Scientist: The target is a DUF11 domain-containing protein from an unclassified Caulobacter, possibly just one domain of it.

Target sequence: MGLVIGAPFGWLAKPPPKIIKPTTVRAAVGLPVEVSRGFPQGEEIIFTVRVRNKTPRVFASVEASCAFVDVTGAVLGSGSQSWSAVGLDQTVVGTIRAPALLGTTKAECQARGE

Starting antibody Fv, numbered sequentially along each chain: VH: QVQLQESGAELVRPGASVKLSCKASGYTFTDYAMNWVKQRPGQGLEWIGNIIVEDGKTNYNQKFKDKATLTVDKSSNTAYIQLSSPTSEDSAVYYCTRYRFSGSYWGQGTTLTVSA VL: DIQLTQSPALMSASPGEKVTMTCSASSSVYAVYWYQQKPRSSPKPWIYLSSNLASGVPARFSGSGSGTSYSLTISSMEAEDAATYYCQQRSRGLTTFGGGTKLELK

A model of the two together, with the target as the first chain:
């Protein structure tokens, strides 16, 4: 349960179609992301994703988006993880799961906060 | 600071086998495949194939499987393409390229000219 | 084998015009990559995973699509956008390039 702080709201869920009050939206910012080696578990390969907010912003949402790749760099699938209300110096951690039968050897990720 | 440094331009006669090189730096060479791409003057990009550096296994575009042989030398971080029995159709720029999540790294290209 | 067909092969646009070019796959692919190439230069990564701009690419560029149909759009043509654009797919370690769209300044 993250701290609910931030000038703009509205990014944990997809925006509702009804816009009654304007919301100030800050530009999305790229954030460094760390991703683990894959860990086989049953019929899945599990990757740990870690993002630390080292910026002076509080983000209403942070999303890590990952491509599952084989050794040739072919994209076999994708996954994402998101977090809400990410404060200064806060580290958020999650997992992304790939089916083992895909042939995934690693996950390559990027993160954005808004 | 990933760099792919390709060998210099080559001029060869038809039938004289040729081997082009691509020296990689700035990353762990054995963690990735190396791809080769052909581009004839004024033409588009054609994927020739790749080599999985760790085990030497190759995948070829069917068009090139009897023309190109891909190899690596792990000790020198160098990938090679050898072209058998070159003809004028093989005159082109040859690129090595390594893929990444957000695109790819490309060598500067090696121009091969096969002249009678 | 997956074939990529780019359309049009050649097009012109005046400064300020909206430009759209397409990349069609013979069977469904996971995503496409787009490259910009100018004469005597290596291809430059331009758009990755169908819709994400590579580093340094101006915001007037965008990419979209899924399955067998993909596009690259320039919201307002600039002179430096004149180049040849290639789409690429990377399914199962086999790479295919489209034939290219040459974009000229009118």
């Amino acid at each position: 349960m993250g701290l609910v702080i931030g000038a703009p709201f509205g990014w944990l869920a997809k925006p509702p179609p009804k816009i009654i009050k304007p919301t100030t939206v800050r530009a999305a910012v790229g954030l460094p992301v760390e991703v683990s080696r894959g860990f086989p578990q049953g019929e899945e390969i599990i990757f740990t994703v870690r993002v630390r907010n080292k910026t002076p912003r509080v983000f209403a949402s942070v999303e890590a988006s990952c491509a599952f790749v084989d050794v040739t760099g072919a994209v076999l699938g994708s996954g994402s993880q998101s977090w809400s209300a990410v404060g200064l110096d806060q580290t958020v951690v999650g997992t992304i799961r790939a089916p083992a039968l895909l042939g995934t050897t690693k996950a390559e990720c990027q993160a954005r906060g808004e | 600071q990933v760099q792919l440094q390709e060998s210099g331009a080559e001029l060869v006669r038809p039938g004289a086998s040729v081997k082009l090189s691509c020296k990689a730096s700035g990353y762990t060479f054995t963690d990735y495949a190396m791809n080769w791409v052909k581009q004839r003057p004024g033409q588009g990009l054609e994927w020739i194939g790749n080599i999985i550096v760790e085990d030497g296994k190759t995948n070829y575009n069917q068009k090139f499987k009897d023309k190109a042989t891909l190899t690596v030398d792990k000790s020198s971080n160098t990938a090679y393409i050898q072209l058998s029995s070159p003809t004028s159709e093989d005159s082109a720029v040859y690129y090595c390229t390594r893929y990444r999540f957000s695109g790819s790294y490309w060598g500067q290209g090696t121009t091969l000219t096969v002249s009678a | 084998d997956i074939q990529l067909t780019q359309s049009p092969a050649l097009m012109s646009a005046s400064p300020g015009e909206k430009v759209t070019m397409t990349c069609s796959a013979s069977s469904s692919v996971y995503a496409v990559y787009w490259y910009q190439q100018k004469p005597r230069s290596s291809p430059k990564p331009w758009i990755y995973l169908s819709s994400n701009l590579a580093s340094g690419v101006p915001a007037r560029f965008s990419g979209s699509g899924s399955g067998t149909s993909y596009s690259l759009t320039i919201s307002s043509m600039e002179a430096e956008d004149a180049a040849t654009y290639y789409c690429q797919q990377r399914s199962r370690g086999l790479t295919t390039f489209g034939g290219g769209t040459k974009l000229e300044l009118k």

Colleague: Every structure and outcome here is a computed prediction, and none is a measurement.

Scientist: The first design has light Thr95→Ser, in CDR-L3, where the threonine makes no lasting contact with the target. What happens?

Colleague: It comes out far ahead in the prediction and becomes the reference. The serine makes no lasting contact either, but the antibody's pose shifts. Removing a methyl group may let the loop settle differently, though the contacts don't explain the gain.

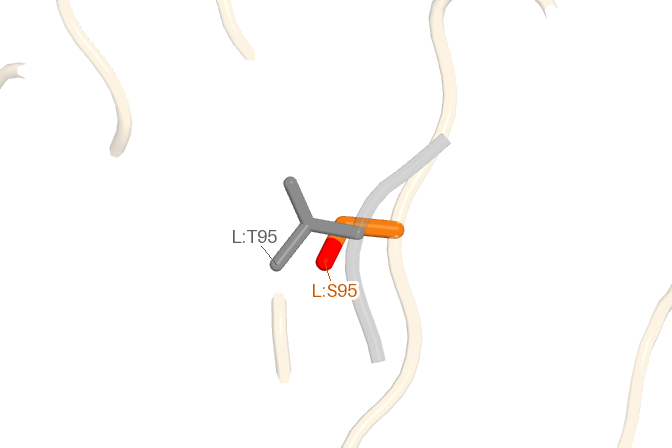
Light Thr95→Ser, with the old side chain gray and the new one orange; target residues, blue in these close-ups, are too distant to be drawn here. The close-ups each come from a single predicted structure, whose polar contacts are dashed; the text goes by what most predictions agree on, which may be fewer bonds.

Scientist: Heavy Phe101, in CDR-H3, lies against the target's Ser65, Cys66, Ala67 and Gln110, and its backbone hydrogen-bonds to the target's Glu108. What about heavy Phe101→Asp?

Colleague: Computed binding goes down sharply, and the model cannot place the antibody reliably. A small carboxylate probably makes a poor substitute for a ring covering these strands, especially beside the negative charge of Glu108.

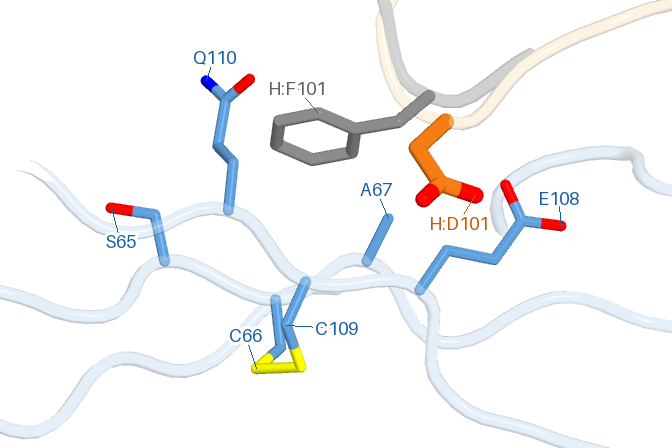
Heavy Phe101→Asp, laid onto the earlier design's pose, with target residues Ser65, Cys66, Ala67, Glu108, Cys109 and Gln110.

Scientist: Next door, heavy Ser102 has no consistent contact with the target. How does heavy Ser102→Thr fare?

Colleague: That design is much more likely to bind, by the model, so it is the new reference, with light Ser95 carried along. The threonine only grazes the target's Gln110, and the larger changes are elsewhere. Heavy Arg100 gains a hydrogen bond to the backbone of the target's Cys109, heavy Phe101 trades the target's Ser65 for Cys109, and light Arg90 meets the target's Ala74. Threonine's branched side chain may steady CDR-H3 in a shape that suits the strand.

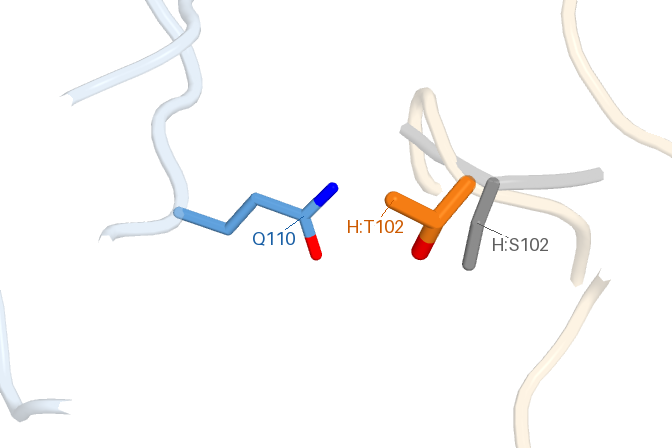
Heavy Ser102→Thr beside the target's Gln110.

Scientist: In CDR-H2, heavy Asn50 just brushes the target's Thr72. What does heavy Asn50→Gln do?

Colleague: The prediction is essentially unchanged, and the reference stays. The longer amide rests on Thr72 and hydrogen-bonds to its backbone. Light Arg92 also gains a salt bridge to the target's Asp70, a contact with its Leu76 and a hydrogen bond to its Leu102 backbone. However, heavy Ala33 loses Thr72 and light Arg90 loses the target's Ala74, so gains and losses may cancel.

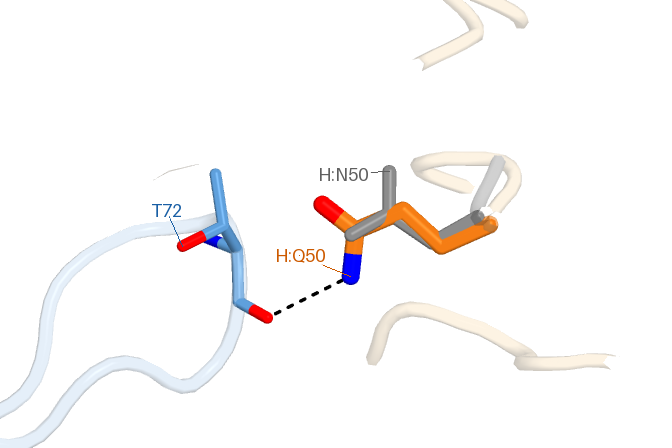
Heavy Asn50→Gln beside the target's Thr72.

Scientist: Back to heavy Thr102, with its faint touch on the target's Gln110. And heavy Thr102→Pro?

Colleague: The calculation disfavors it. Proline sits more fully against Gln110, heavy Ile52 picks up the target's Thr72 and heavy Arg100 its Glu108, while light Arg90 loses its Ala74. Closer contact with Gln110 is apparently not enough. Proline restricts the backbone and has neither an amide hydrogen nor a hydroxyl, so it may support the loop less well than threonine.

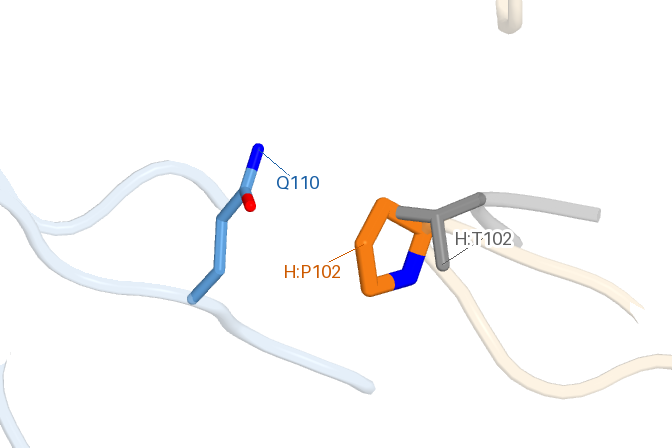
Heavy Thr102→Pro beside the target's Gln110.

Scientist: In the reference, heavy Phe101 covers the target's Ala67, Glu108, Cys109 and Gln110, with its backbone bonded to Glu108. What comes of heavy Phe101→Leu?

Colleague: It is expected to be a much weaker binder. Leucine keeps the backbone bond and the contacts from Glu108 to Gln110, but no longer reaches Ala67. Heavy Ile52 gains the target's Thr72, while heavy Arg100 loses its bond to Cys109. Being hydrophobic seems insufficient here, and the flat ring may be needed to span the strands.

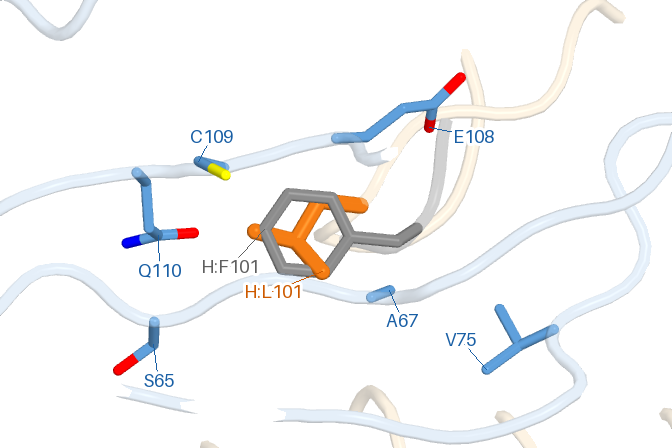
Heavy Phe101→Leu among the target's Ser65, Ala67, Val75, Glu108, Cys109 and Gln110.

Scientist: And heavy Phe101→Ala, replacing that same ring over the strands with a methyl group?

Colleague: It comes out behind, though by less than leucine. Alanine holds only the target's Glu108, backbone bond included. Heavy Arg100 loses its bond to the target's Cys109 and light Tyr48 its bond to Gln110, while heavy Ile52 again gains the target's Thr72. The missing ring probably accounts for the drop, but the contacts don't show why alanine costs less than leucine.

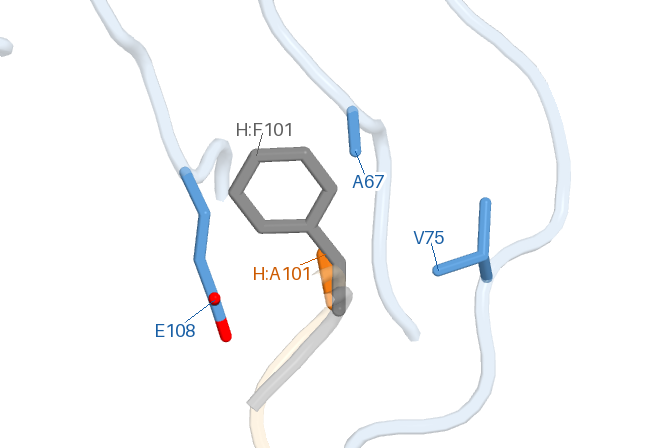
Heavy Phe101→Ala, with the old binder laid onto the new pose, near the target's Ala67, Val75 and Glu108.

Scientist: Light Tyr30, in CDR-L1, runs along the target's Val75, Leu76 and Gly77. What is the result of light Tyr30→Arg?

Colleague: Computed binding stays about level, so tyrosine remains in the reference. Arginine keeps Val75 and Leu76, gives up Gly77 and hydrogen-bonds to the Leu76 backbone. Heavy Ile52 also picks up the target's Thr72. Arginine's long carbon stem and polar tip plausibly make up for the ring.

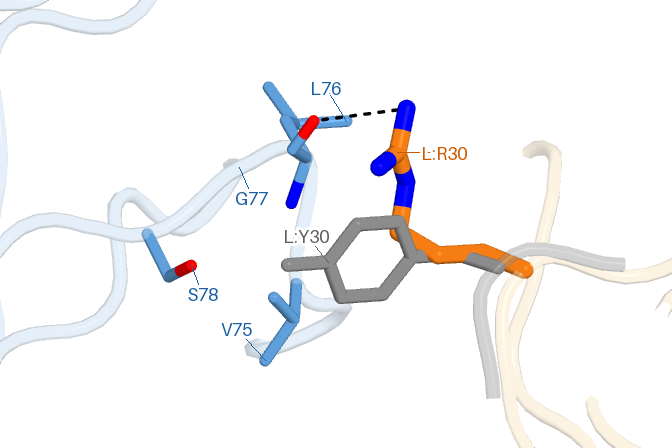
Light Tyr30→Arg along the target's Val75, Leu76, Gly77 and Ser78.

Scientist: Heavy Tyr99, in CDR-H3, rests on Gly73 in a target loop. How about heavy Tyr99→Ser?

Colleague: The design is far less likely to bind, by the model. Serine only skims the target's Thr72 and Gly73, and light Arg90 loses the target's Ala74. Glycine leaves its backbone exposed for a ring to lie against, and serine is probably too short to fill that space.

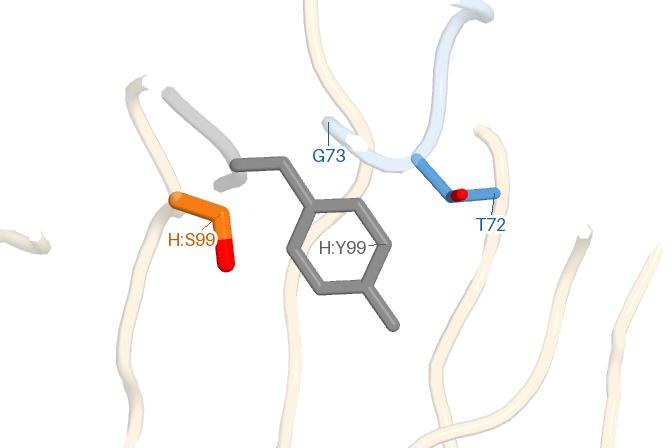
Heavy Tyr99→Ser near the target's Thr72 and Gly73.

Scientist: Heavy Ile52, in CDR-H2, touches Val71 on the same target loop. What does the model make of heavy Ile52→Trp?

Colleague: It falls far behind in the prediction. Tryptophan contacts both Val71 and Thr72, so lost contact is no explanation. The bulky ring may fit awkwardly against the loop, where isoleucine offers a compact hydrophobic partner for the valine.

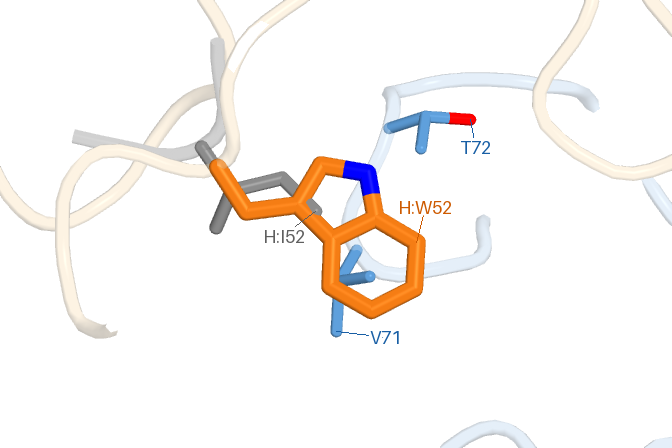
Heavy Ile52→Trp beside the target's Val71 and Thr72.

Scientist: In CDR-H1, heavy Ala33 sits against the target's Thr72. What follows from heavy Ala33→Tyr?

Colleague: The calculation strongly disfavors it, and no dependable binding arrangement emerges. Since a methyl group already reaches Thr72, a tyrosine probably takes up room that the target loop needs.

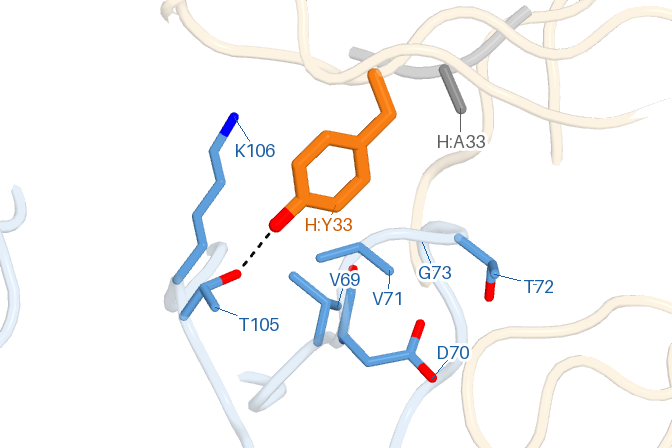
Heavy Ala33→Tyr with the target's Val69 through Gly73, Thr105 and Lys106.

Scientist: Light Tyr48 is a framework residue that hydrogen-bonds to the target's Gln110. Where does light Tyr48→Leu land?

Colleague: Computed binding drops steeply, and the antibody's position becomes uncertain. Leucine's side chain cannot make that hydrogen bond, which is a likely cause. The swap also removes a ring that may support nearby CDR-H3, and this design doesn't separate those effects.

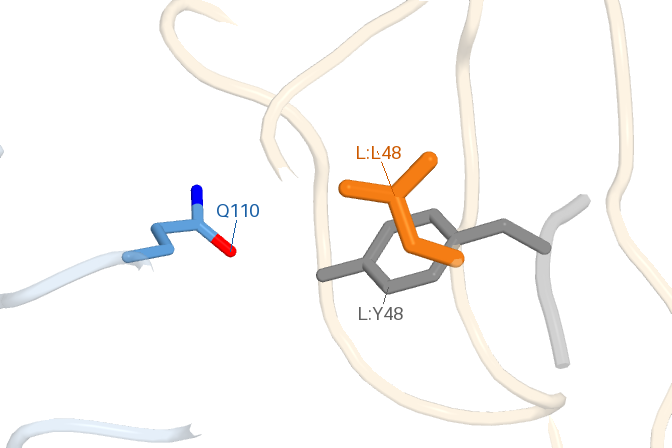
Light Tyr48→Leu near the target's Gln110.

Scientist: Heavy Arg100, in CDR-H3, hydrogen-bonds to the backbone of the target's Cys109. What happens with heavy Arg100→Tyr?

Colleague: It roughly ties with the reference in the prediction, so the swap isn't kept. Tyrosine also bonds to the Cys109 backbone and leans on the target's Glu108. Heavy Ile52 gains the target's Thr72, and heavy Thr102 settles against its Gln110. The positive charge seems dispensable, at least when the hydrogen bond survives.

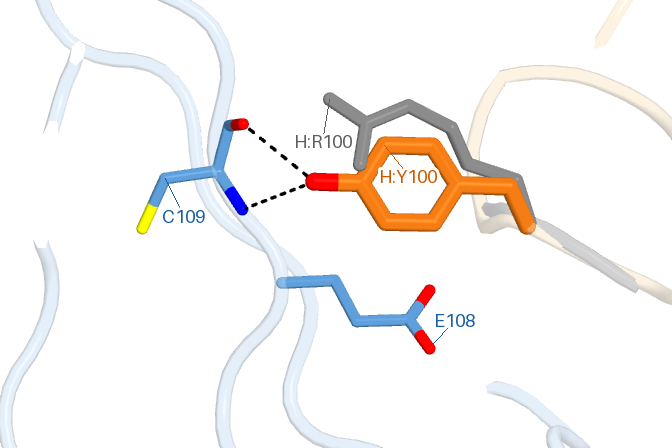
Heavy Arg100→Tyr, with the old binder laid onto the new pose, beside the target's Glu108 and Cys109.

Scientist: Returning to heavy Asn50, at the fringe of the target's Thr72, how does heavy Asn50→Trp do?

Colleague: It is expected to be a weaker binder. Tryptophan presses against Thr72, but the pose moves and light Arg90 loses the target's Ala74. Glutamine loses that contact too without an overall penalty, so the likelier problem is a rigid, bulky ring displacing the target loop without offering glutamine's hydrogen bond.

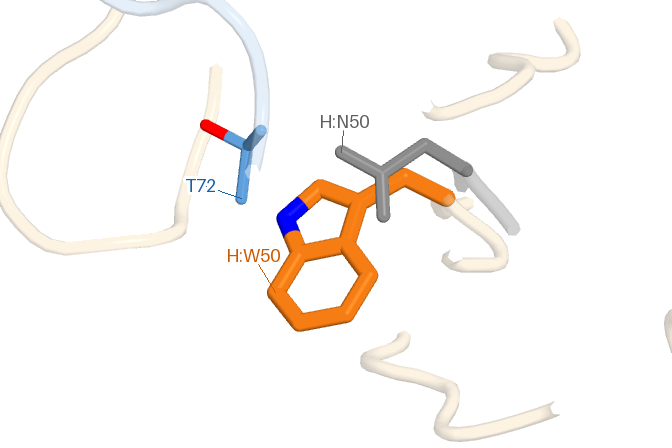
Heavy Asn50→Trp beside the target's Thr72.

Scientist: What about heavy Phe101→Tyr, adding a hydroxyl to the ring that covers the target's Ala67 and Glu108 through Gln110?

Colleague: Computed binding goes down a long way. Tyrosine retains Ala67, Glu108, Gln110 and the backbone bond, but loses Cys109, and heavy Arg100 loses its bond to Cys109 as well. The hydroxyl may lack room or a partner, nudging the loop away from the strand.

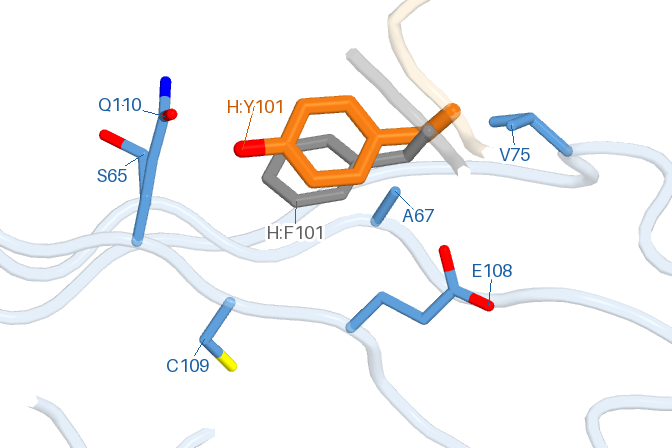
Heavy Phe101→Tyr among the target's Ser65, Ala67, Val75, Glu108, Cys109 and Gln110.

Scientist: Which design is best overall?

Colleague: The reference carrying light Thr95→Ser and heavy Ser102→Thr. It is far ahead of the start in the prediction, and its interface is modelled with confidence.

Final sequence: VH: QVQLQESGAELVRPGASVKLSCKASGYTFTDYAMNWVKQRPGQGLEWIGNIIVEDGKTNYNQKFKDKATLTVDKSSNTAYIQLSSPTSEDSAVYYCTRYRFTGSYWGQGTTLTVSA VL: DIQLTQSPALMSASPGEKVTMTCSASSSVYAVYWYQQKPRSSPKPWIYLSSNLASGVPARFSGSGSGTSYSLTISSMEAEDAATYYCQQRSRGLSTFGGGTKLELK

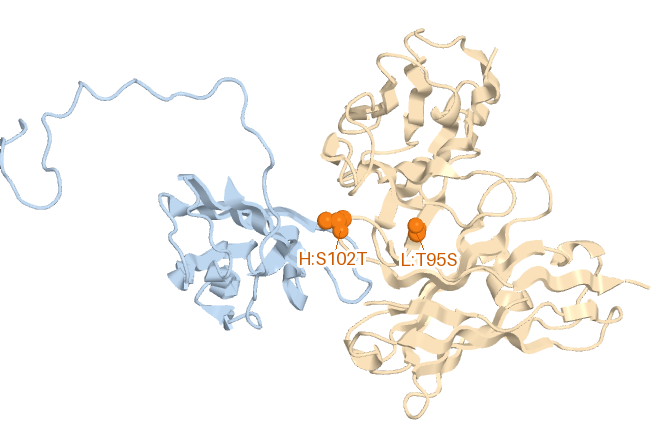
The whole final complex, with the target pale blue, the binder pale orange and the side chains that differ from the start as orange spheres.

Scientist: So what does this target want from a binder?

Colleague: On the target's strands, the predictions favor phenylalanine at heavy 101, spanning Ala67 and Glu108 through Gln110. They favor tyrosine at light 48 to bond with Gln110, and arginine or tyrosine at heavy 100 to bond with the Cys109 backbone. Heavy Asp31 and Tyr32 also meet the target's Lys106, though no swap tests them.

Around the target's loop from Val71 to Val75, the model prefers a small alanine at heavy 33, a compact isoleucine at heavy 52, asparagine or glutamine at heavy 50, and a tyrosine ring at heavy 99. Light 30 accepts tyrosine or arginine, while light Leu49 and Arg90 supply untested contacts. Serine at light 95 and threonine at heavy 102 are favored despite little or no direct contact, perhaps through loop shape.

The predictions argue against bulky rings at heavy 33, 50 and 52, proline at heavy 102, giving up the tyrosines at heavy 99 and light 48, and every tested replacement for heavy Phe101.